# Mutating a minibinder against an XRE family transcriptional regulator

Our target is an XRE family transcriptional regulator from Bacillales.

Target sequence: MKNFGETLKHLRNTHSLRQEDLAHQIGVSRSRINNYENGFSEPDLTTLLELSVFFDVSLDVLIGRTEVFEDETLHNTLVGVQRTYAALNEQQRELFCQRLDYFVKFLGDTIDELP

Starting binder: SSSVERIVRFFDALGRQFMRPFARLYRRALRRAGGDRRERRRLRRRFPRIKRRLHRFARELKADIRRASQ

Backbone model:
Amino acid sequence: MKNFGETLKHLRNTHSLRQEDLAHQIGVSRSRINNYENGFSEPDLTTLLELSVFFDVSLDVLIGRTEVFEDETLHNTLVGVQRTYAALNEQQRELFCQRLDYFVKFLGDTIDELP
Amino acid sequence: SSSVERIVRFFDALGRQFMRPFARLYRRALRRAGGDRRERRRLRRRFPRIKRRLHRFARELKADIRRASQ
């Protein structure tokens, strides 16, 4: 888990939480939060999932496997894509992805019209 | 079915989220133009056209999704 401790500290500060506040919300000790942030220990999968839900970020963002997103709105949109896709059958998934590709192309073309 | 309407609602929400960045870009471009009458006039013509394109696209996309689901 590269940069997990730095990411966790950043998310906690962005939400204006002290370490003990986050510990209370997640149901762990403050010393465990401190150890996570300083890279002295790694959380188990259950704790990672709880952090992912609490901060509303993907596991990939949390563990540093994806490129840095500067816009939380974009990240939340991508989560919405994944959730929608998962809820559909195969024919509906094909329709959804085709229309998403079309929408993305339309947006790109529209942005190119701006100076 | 309820799955089709889930797809329609997703794109409707996504379209609304996209309009805010466009409004910000337009306001920023107006500030950069300052007192340049020609540039401000150009911008005032372009933004309503883009806005109408986005609304038409959203309407046509929702209709297309519903037709494709029958």

Every structure and every effect on binding here comes from a computer prediction, not from a measurement.

## Trial 1: L to I at position 14, F to K at 18, F to I at 22, R to E at 53

Predicted affinity is far lower than for the starting design, which remains the current lead. No reliable pose emerges, so let's look at what we replace. In binder helix 1, L14 rests on target T77 and F103, F18 on L107 and I111, and F22 on T110 and L114. In helix 2, R53 forms a salt bridge with target E113. Lysine on a greasy patch and glutamate facing glutamate are both plausible liabilities.

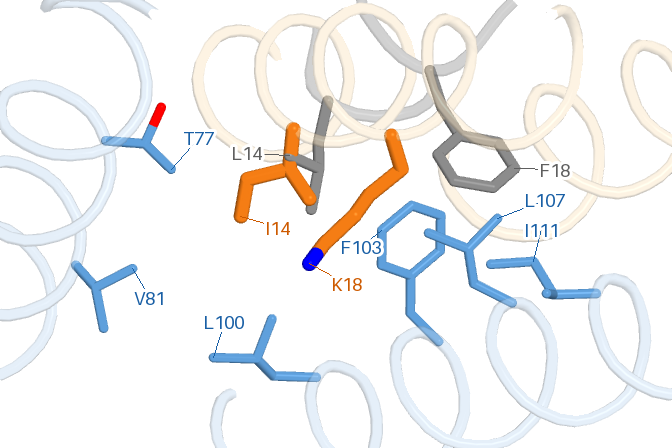
L to I at position 14 and F to K at 18 near target T77, F103 and L107, with old side chains gray, new ones orange and target residues blue. The close-ups each come from a single predicted structure, whose polar contacts are dashed; the text follows the consensus of the predictions, so the two can differ.

## Trial 2: S to D at position 3, G to A at 15, R to E at 49, L to A at 54

We expect a weaker binder, and the model cannot place it with confidence. Binder S3 only grazes target L88 and Q92, G15 grazes F103, and R49 has no consistent partner. L54, however, sits against target F106, so shrinking it to alanine may remove useful packing.

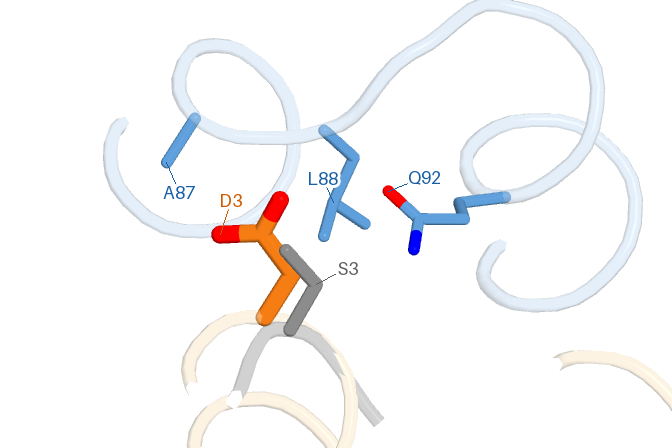
S to D at position 3, beside target A87, L88 and Q92.

## Trial 3: F to Y at position 11, R to K at 42, R to K at 53

These look conservative, yet predicted affinity is much lower, and the pose is uncertain. Binder F11 nestles among target F96, R99, L100 and F103, where an added hydroxyl could be costly to bury. The lysines keep the charge of R42, at the fringe near target P115, and of R53, opposite E113.

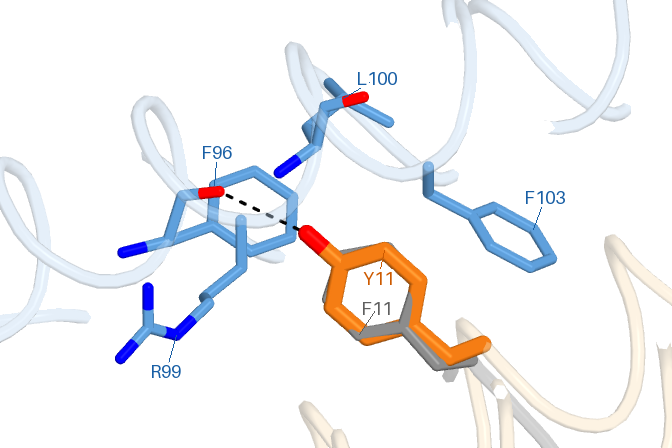
F to Y at position 11, among target F96, R99, L100 and F103.

## Trial 4: G to T at position 15, F to V at 18, L to I at 54

This design is expected to be a stronger binder and becomes the current lead. Binder I54 keeps target F106 and adds T110. V18 holds L107 but lets go of I111, while T15, like the glycine, just brushes F103. The extra packing at 54 may help, though the mutations share the credit.

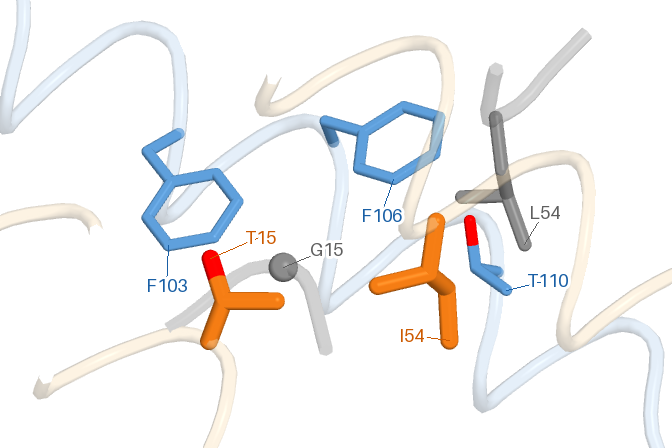
L to I at position 54 and G to T at 15, with target F103, F106 and T110.

## Trial 5: I to H at position 7, L to F at 14, Q to H at 17, V to K at 18

Predicted affinity is far lower than the current lead's, with no trustworthy pose. Along binder helix 1, I7 lies against target L88 and F96, L14 against F103 and V18 against L107, while Q17 hydrogen-bonds to T77. Histidine at 7 and lysine at 18 probably suit those hydrophobic partners poorly.

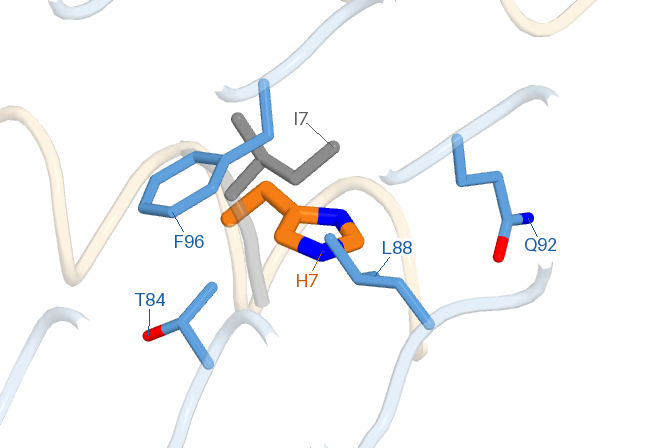
I to H at position 7, overlaid on the earlier pose near target L88, Q92 and F96.

## Trial 6: F to T at position 11, E to Q at 39, R to Q at 42, F to P at 57

Here we expect a much weaker binder, without a settled pose. Binder E39 and R42 hardly reach target P115, but F11 and F57 are central, with F57 lying across target Y102, F103 and F106. Losing both rings probably hollows out the interface, and proline may also disrupt helix 2.

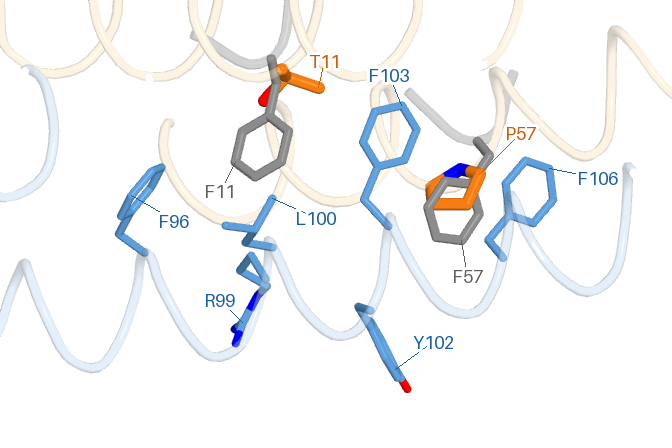
F to P at position 57 and F to T at 11, overlaid on the earlier pose near target F96, F103 and F106.

## Trial 7: F to M at position 10, F to M at 57

The pair gives far lower predicted affinity and no dependable pose. Binder F10 covers target G80, V81, F96 and L100, while F57 meets the aromatic cluster around F103. Methionine is hydrophobic but flexible, and it may fail to replace a flat ring at one of these sites.

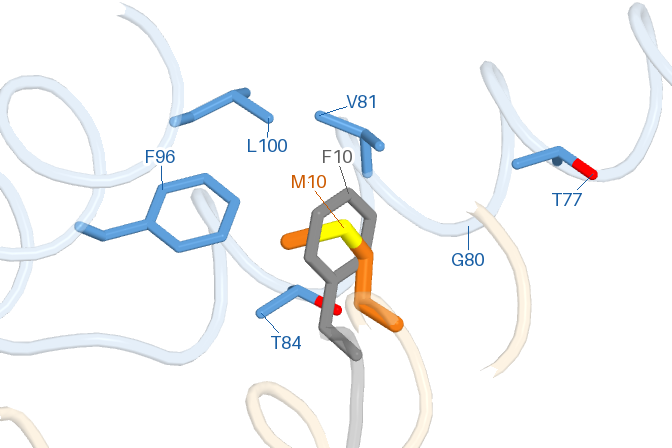
F to M at position 10, near target G80, V81, F96 and L100.

## Trial 8: E to Q at position 39, R to M at 53, I to N at 65

A much weaker binder is expected, and the pose is unresolved. Binder E39 is peripheral. But methionine cannot make R53's salt bridge to target E113, and asparagine is a polar substitute for I65, which leans on target R99. Either loss could matter.

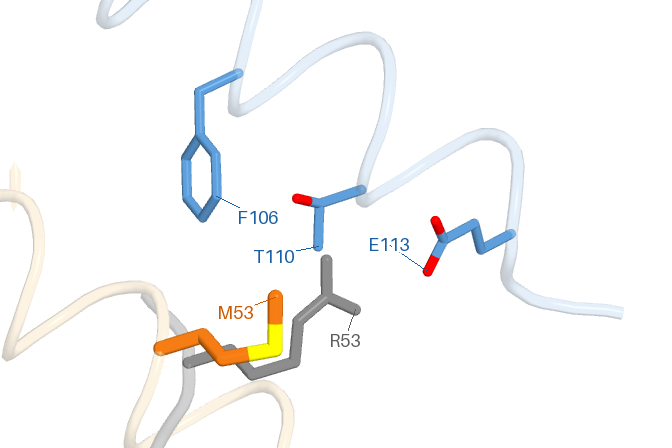
R to M at position 53, near target F106, T110 and E113.

## Trial 9: V to M at position 18, I to L at 54, F to L at 57

Predicted affinity is lower. Binder M18 still meets target L107, L54 trades T110 for F103, and L57 keeps Y102, F103 and F106. Binder I50 even picks up T110, and R53 picks up F106. The contacts don't explain the drop, though leucine may fit the aromatic cluster less well than a ring.

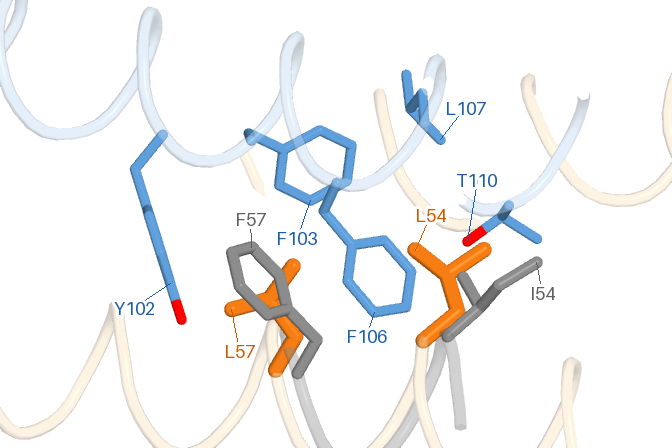
F to L at position 57 and I to L at 54, against target Y102, F103 and F106.

## Trial 10: S to G at position 3, R to K at 53

Predicted affinity is higher, and this becomes the current lead. Binder K53 preserves the salt bridge to target E113 and also lies against F106. That may outweigh the losses: G3 gives up serine's hydrogen bond to target Q92, and binder L25 slips off L114. It also suggests that this lysine was not the problem in trial 3.

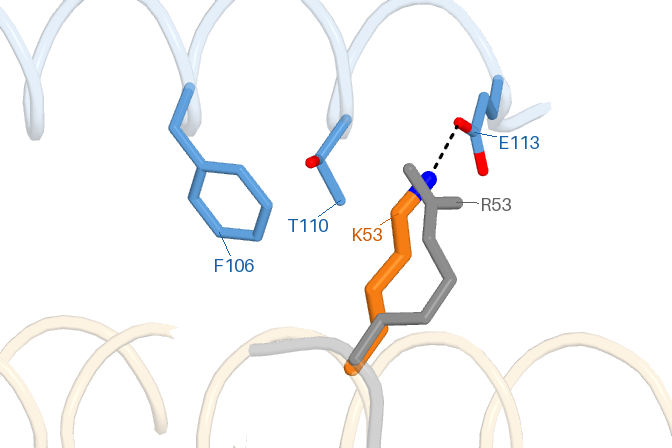
R to K at position 53, with target F106, T110 and E113.

## Trial 11: R to W at position 6, F to L at 10, D to T at 64

This variant is expected to be a far weaker binder and cannot be placed reliably. Binder R6 rests on target A87, where tryptophan may be too bulky. Leucine offers less surface than F10 to the patch around target G80, and threonine cannot keep D64's salt bridge with target R99. We can't separate these effects.

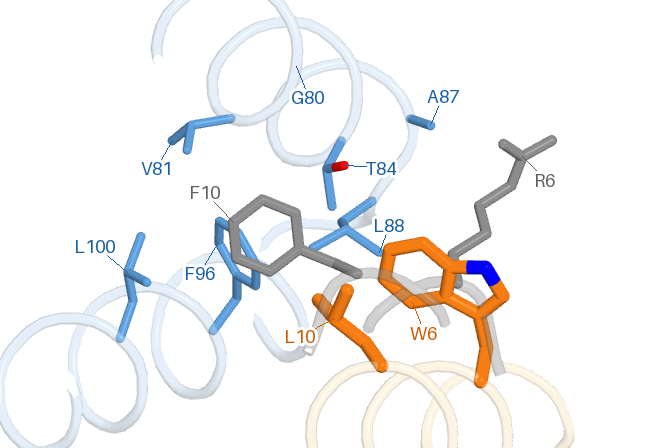
F to L at position 10 and R to W at 6, near target G80, A87 and F96.

## Trial 12: P to S at position 21, L to M at 25, I to Q at 54

Predicted affinity is about the same, so the current lead stays. Binder S21 loses proline's faint touch on target T73, and Q54 keeps F106 but drops T110. Meanwhile M25 settles onto target L114, V18 gains F103 and F22 gains L107. The gains and losses may simply cancel.

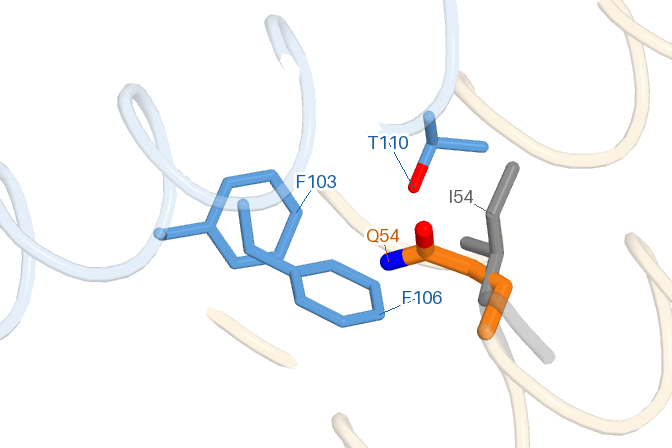
I to Q at position 54, near target F103, F106 and T110.

## Trial 13: I to V at position 54, F to W at 57

Together these make for a weaker expected binder. Binder V54 retains target F106 but loses T110, and W57 has the same aromatic partners as phenylalanine. Binder L61 comes away from target F103, perhaps displaced by the larger ring. New contacts from V18 to target F103 and L25 to L114 apparently don't compensate.

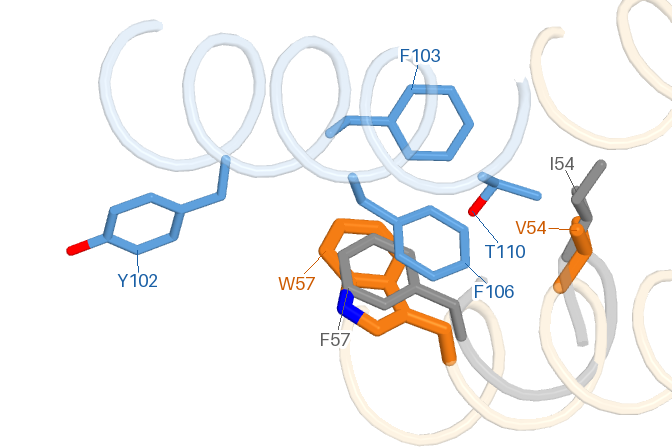
F to W at position 57 and I to V at 54, beside target Y102, F103 and F106.

## Trial 14: F to M at position 10, F to A at 47

Predicted affinity is essentially unchanged, and we keep the current lead. Binder M10 holds target G80, V81 and F96, exchanging L100 for T84. A47 nearly loses target L114, but binder L43 steps in, and R46 hydrogen-bonds to the backbone of P115. Binder I50 gains target T110 as I54 loses it, and K53 leaves F106. Since methionine is tolerated at 10 here, position 57 looks the likelier culprit in trial 7.

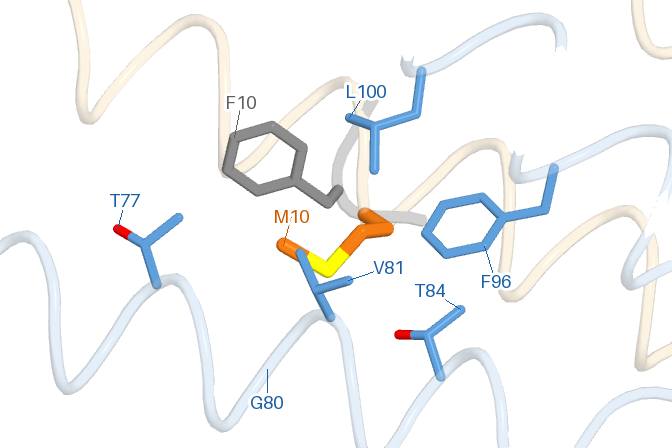
F to M at position 10, with target G80, V81, T84 and F96.

## Trial 15: F to G at position 11, F to I at 22, I to R at 50, A to R at 58

We get far lower predicted affinity and no credible pose. Glycine probably leaves a hole where binder F11 sits between target F96 and F103, and arginine puts a charge where I50 meets target L114. In the current lead, F22 only skims L114 and A58 has no regular partner, so their roles are less clear.

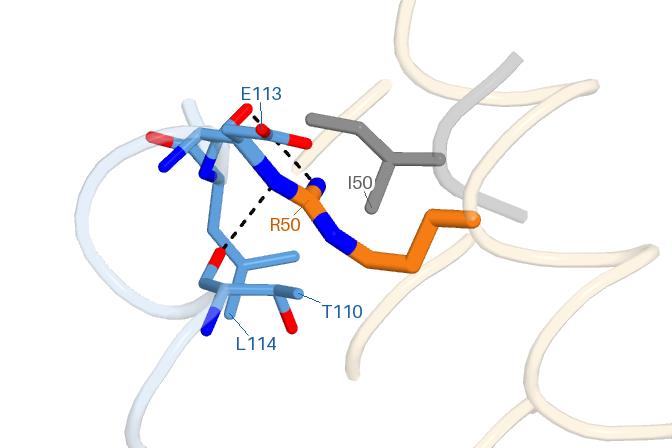
I to R at position 50, near target T110, E113 and L114.

## Trial 16: L to M at position 14, K to H at 53, L to M at 61, I to L at 65

The expected result is a much weaker binder. Binder H53 still touches target F106, but the salt bridge to E113 is gone, plausibly because histidine is shorter and mostly uncharged. M14 adds target L100 to F103, M61 keeps R99 and F103 but loses Y102, and L65 moves from R99 to L95. The missing bridge is our main suspect, though it isn't isolated.

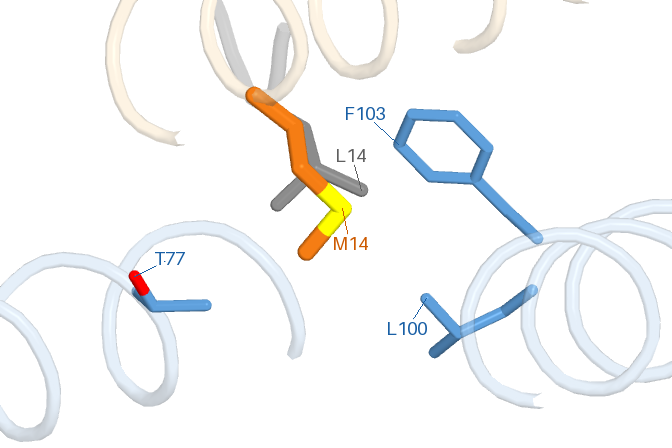
L to M at position 14, beside target T77, L100 and F103.

## Trial 17: L to I at position 25, I to Y at 54, E to W at 60, S to G at 69

We expect a stronger binder, and it takes over as the current lead. Binder Y54 keeps target F106 and T110, reaches L107 and hydrogen-bonds to T110. W60 lies on target Y102, where glutamate had no steady partner. I25 engages target L114 and P115 after leucine's glancing contact, and G69 just reaches L95.

Elsewhere, binder I7 gains target L95, V18 gains F103 and Y26 hydrogen-bonds to the backbone of E113, while L61 leaves F103. Broader packing probably helps, but no single mutation can claim the gain.

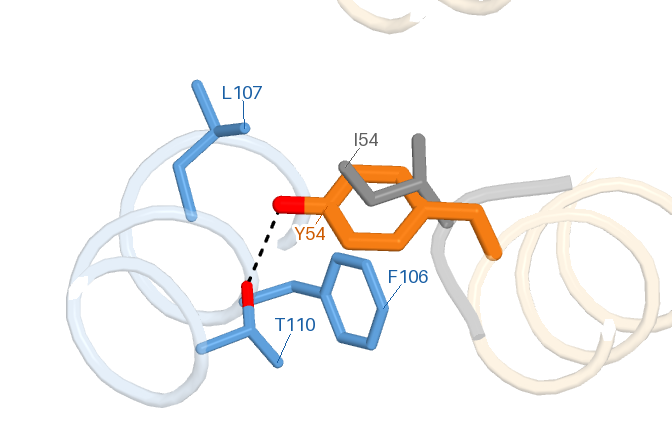
I to Y at position 54, with target F106, L107 and T110.

## The final design and what the target wants

The best design overall is that of trial 17, which builds on trials 4 and 10. Its predicted affinity is far higher than the starting design's, and its interface is modelled with confidence.

Final binder: SSGVERIVRFFDALTRQVMRPFARIYRRALRRAGGDRRERRRLRRRFPRIKRKYHRFARWLKADIRRAGQ

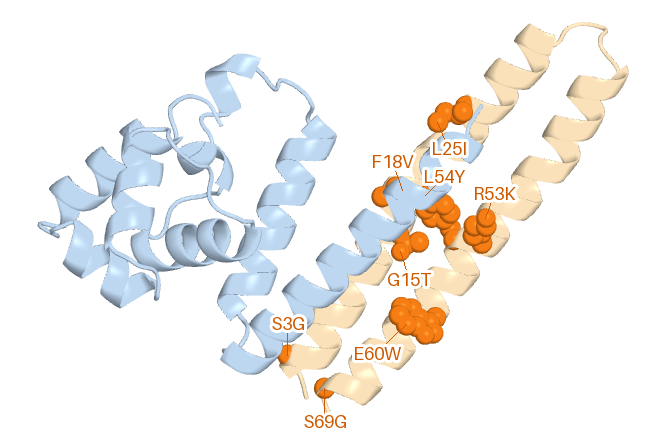
The final complex, with the target pale blue, the binder pale orange and side chains that differ from the start as orange spheres.

So what do the predictions favor? Most mutations come in groups, so these are inferences. First, they favor a hydrophobic face on binder helix 1, with I7, F10, F11, L14 and V18 covering the target from G80 to L107. Every design replacing F11 fares poorly, whereas position 10 can accept methionine.

On helix 2, they favor phenylalanine at 57 against target F103 and F106, tyrosine at 54 for packing and a hydrogen bond to T110, and tryptophan at 60 against Y102. Hydrophobic residues at binder positions 22, 25 and 50 cover target L114. Charges belong opposite charges: lysine or arginine at 53 facing target E113, and aspartate at 64 facing R99.

The predictions argue against putting charge on hydrophobic patches at binder positions 18 and 50, proline at 57, very small side chains at 11 or 54, and anything that breaks the salt bridge to target E113.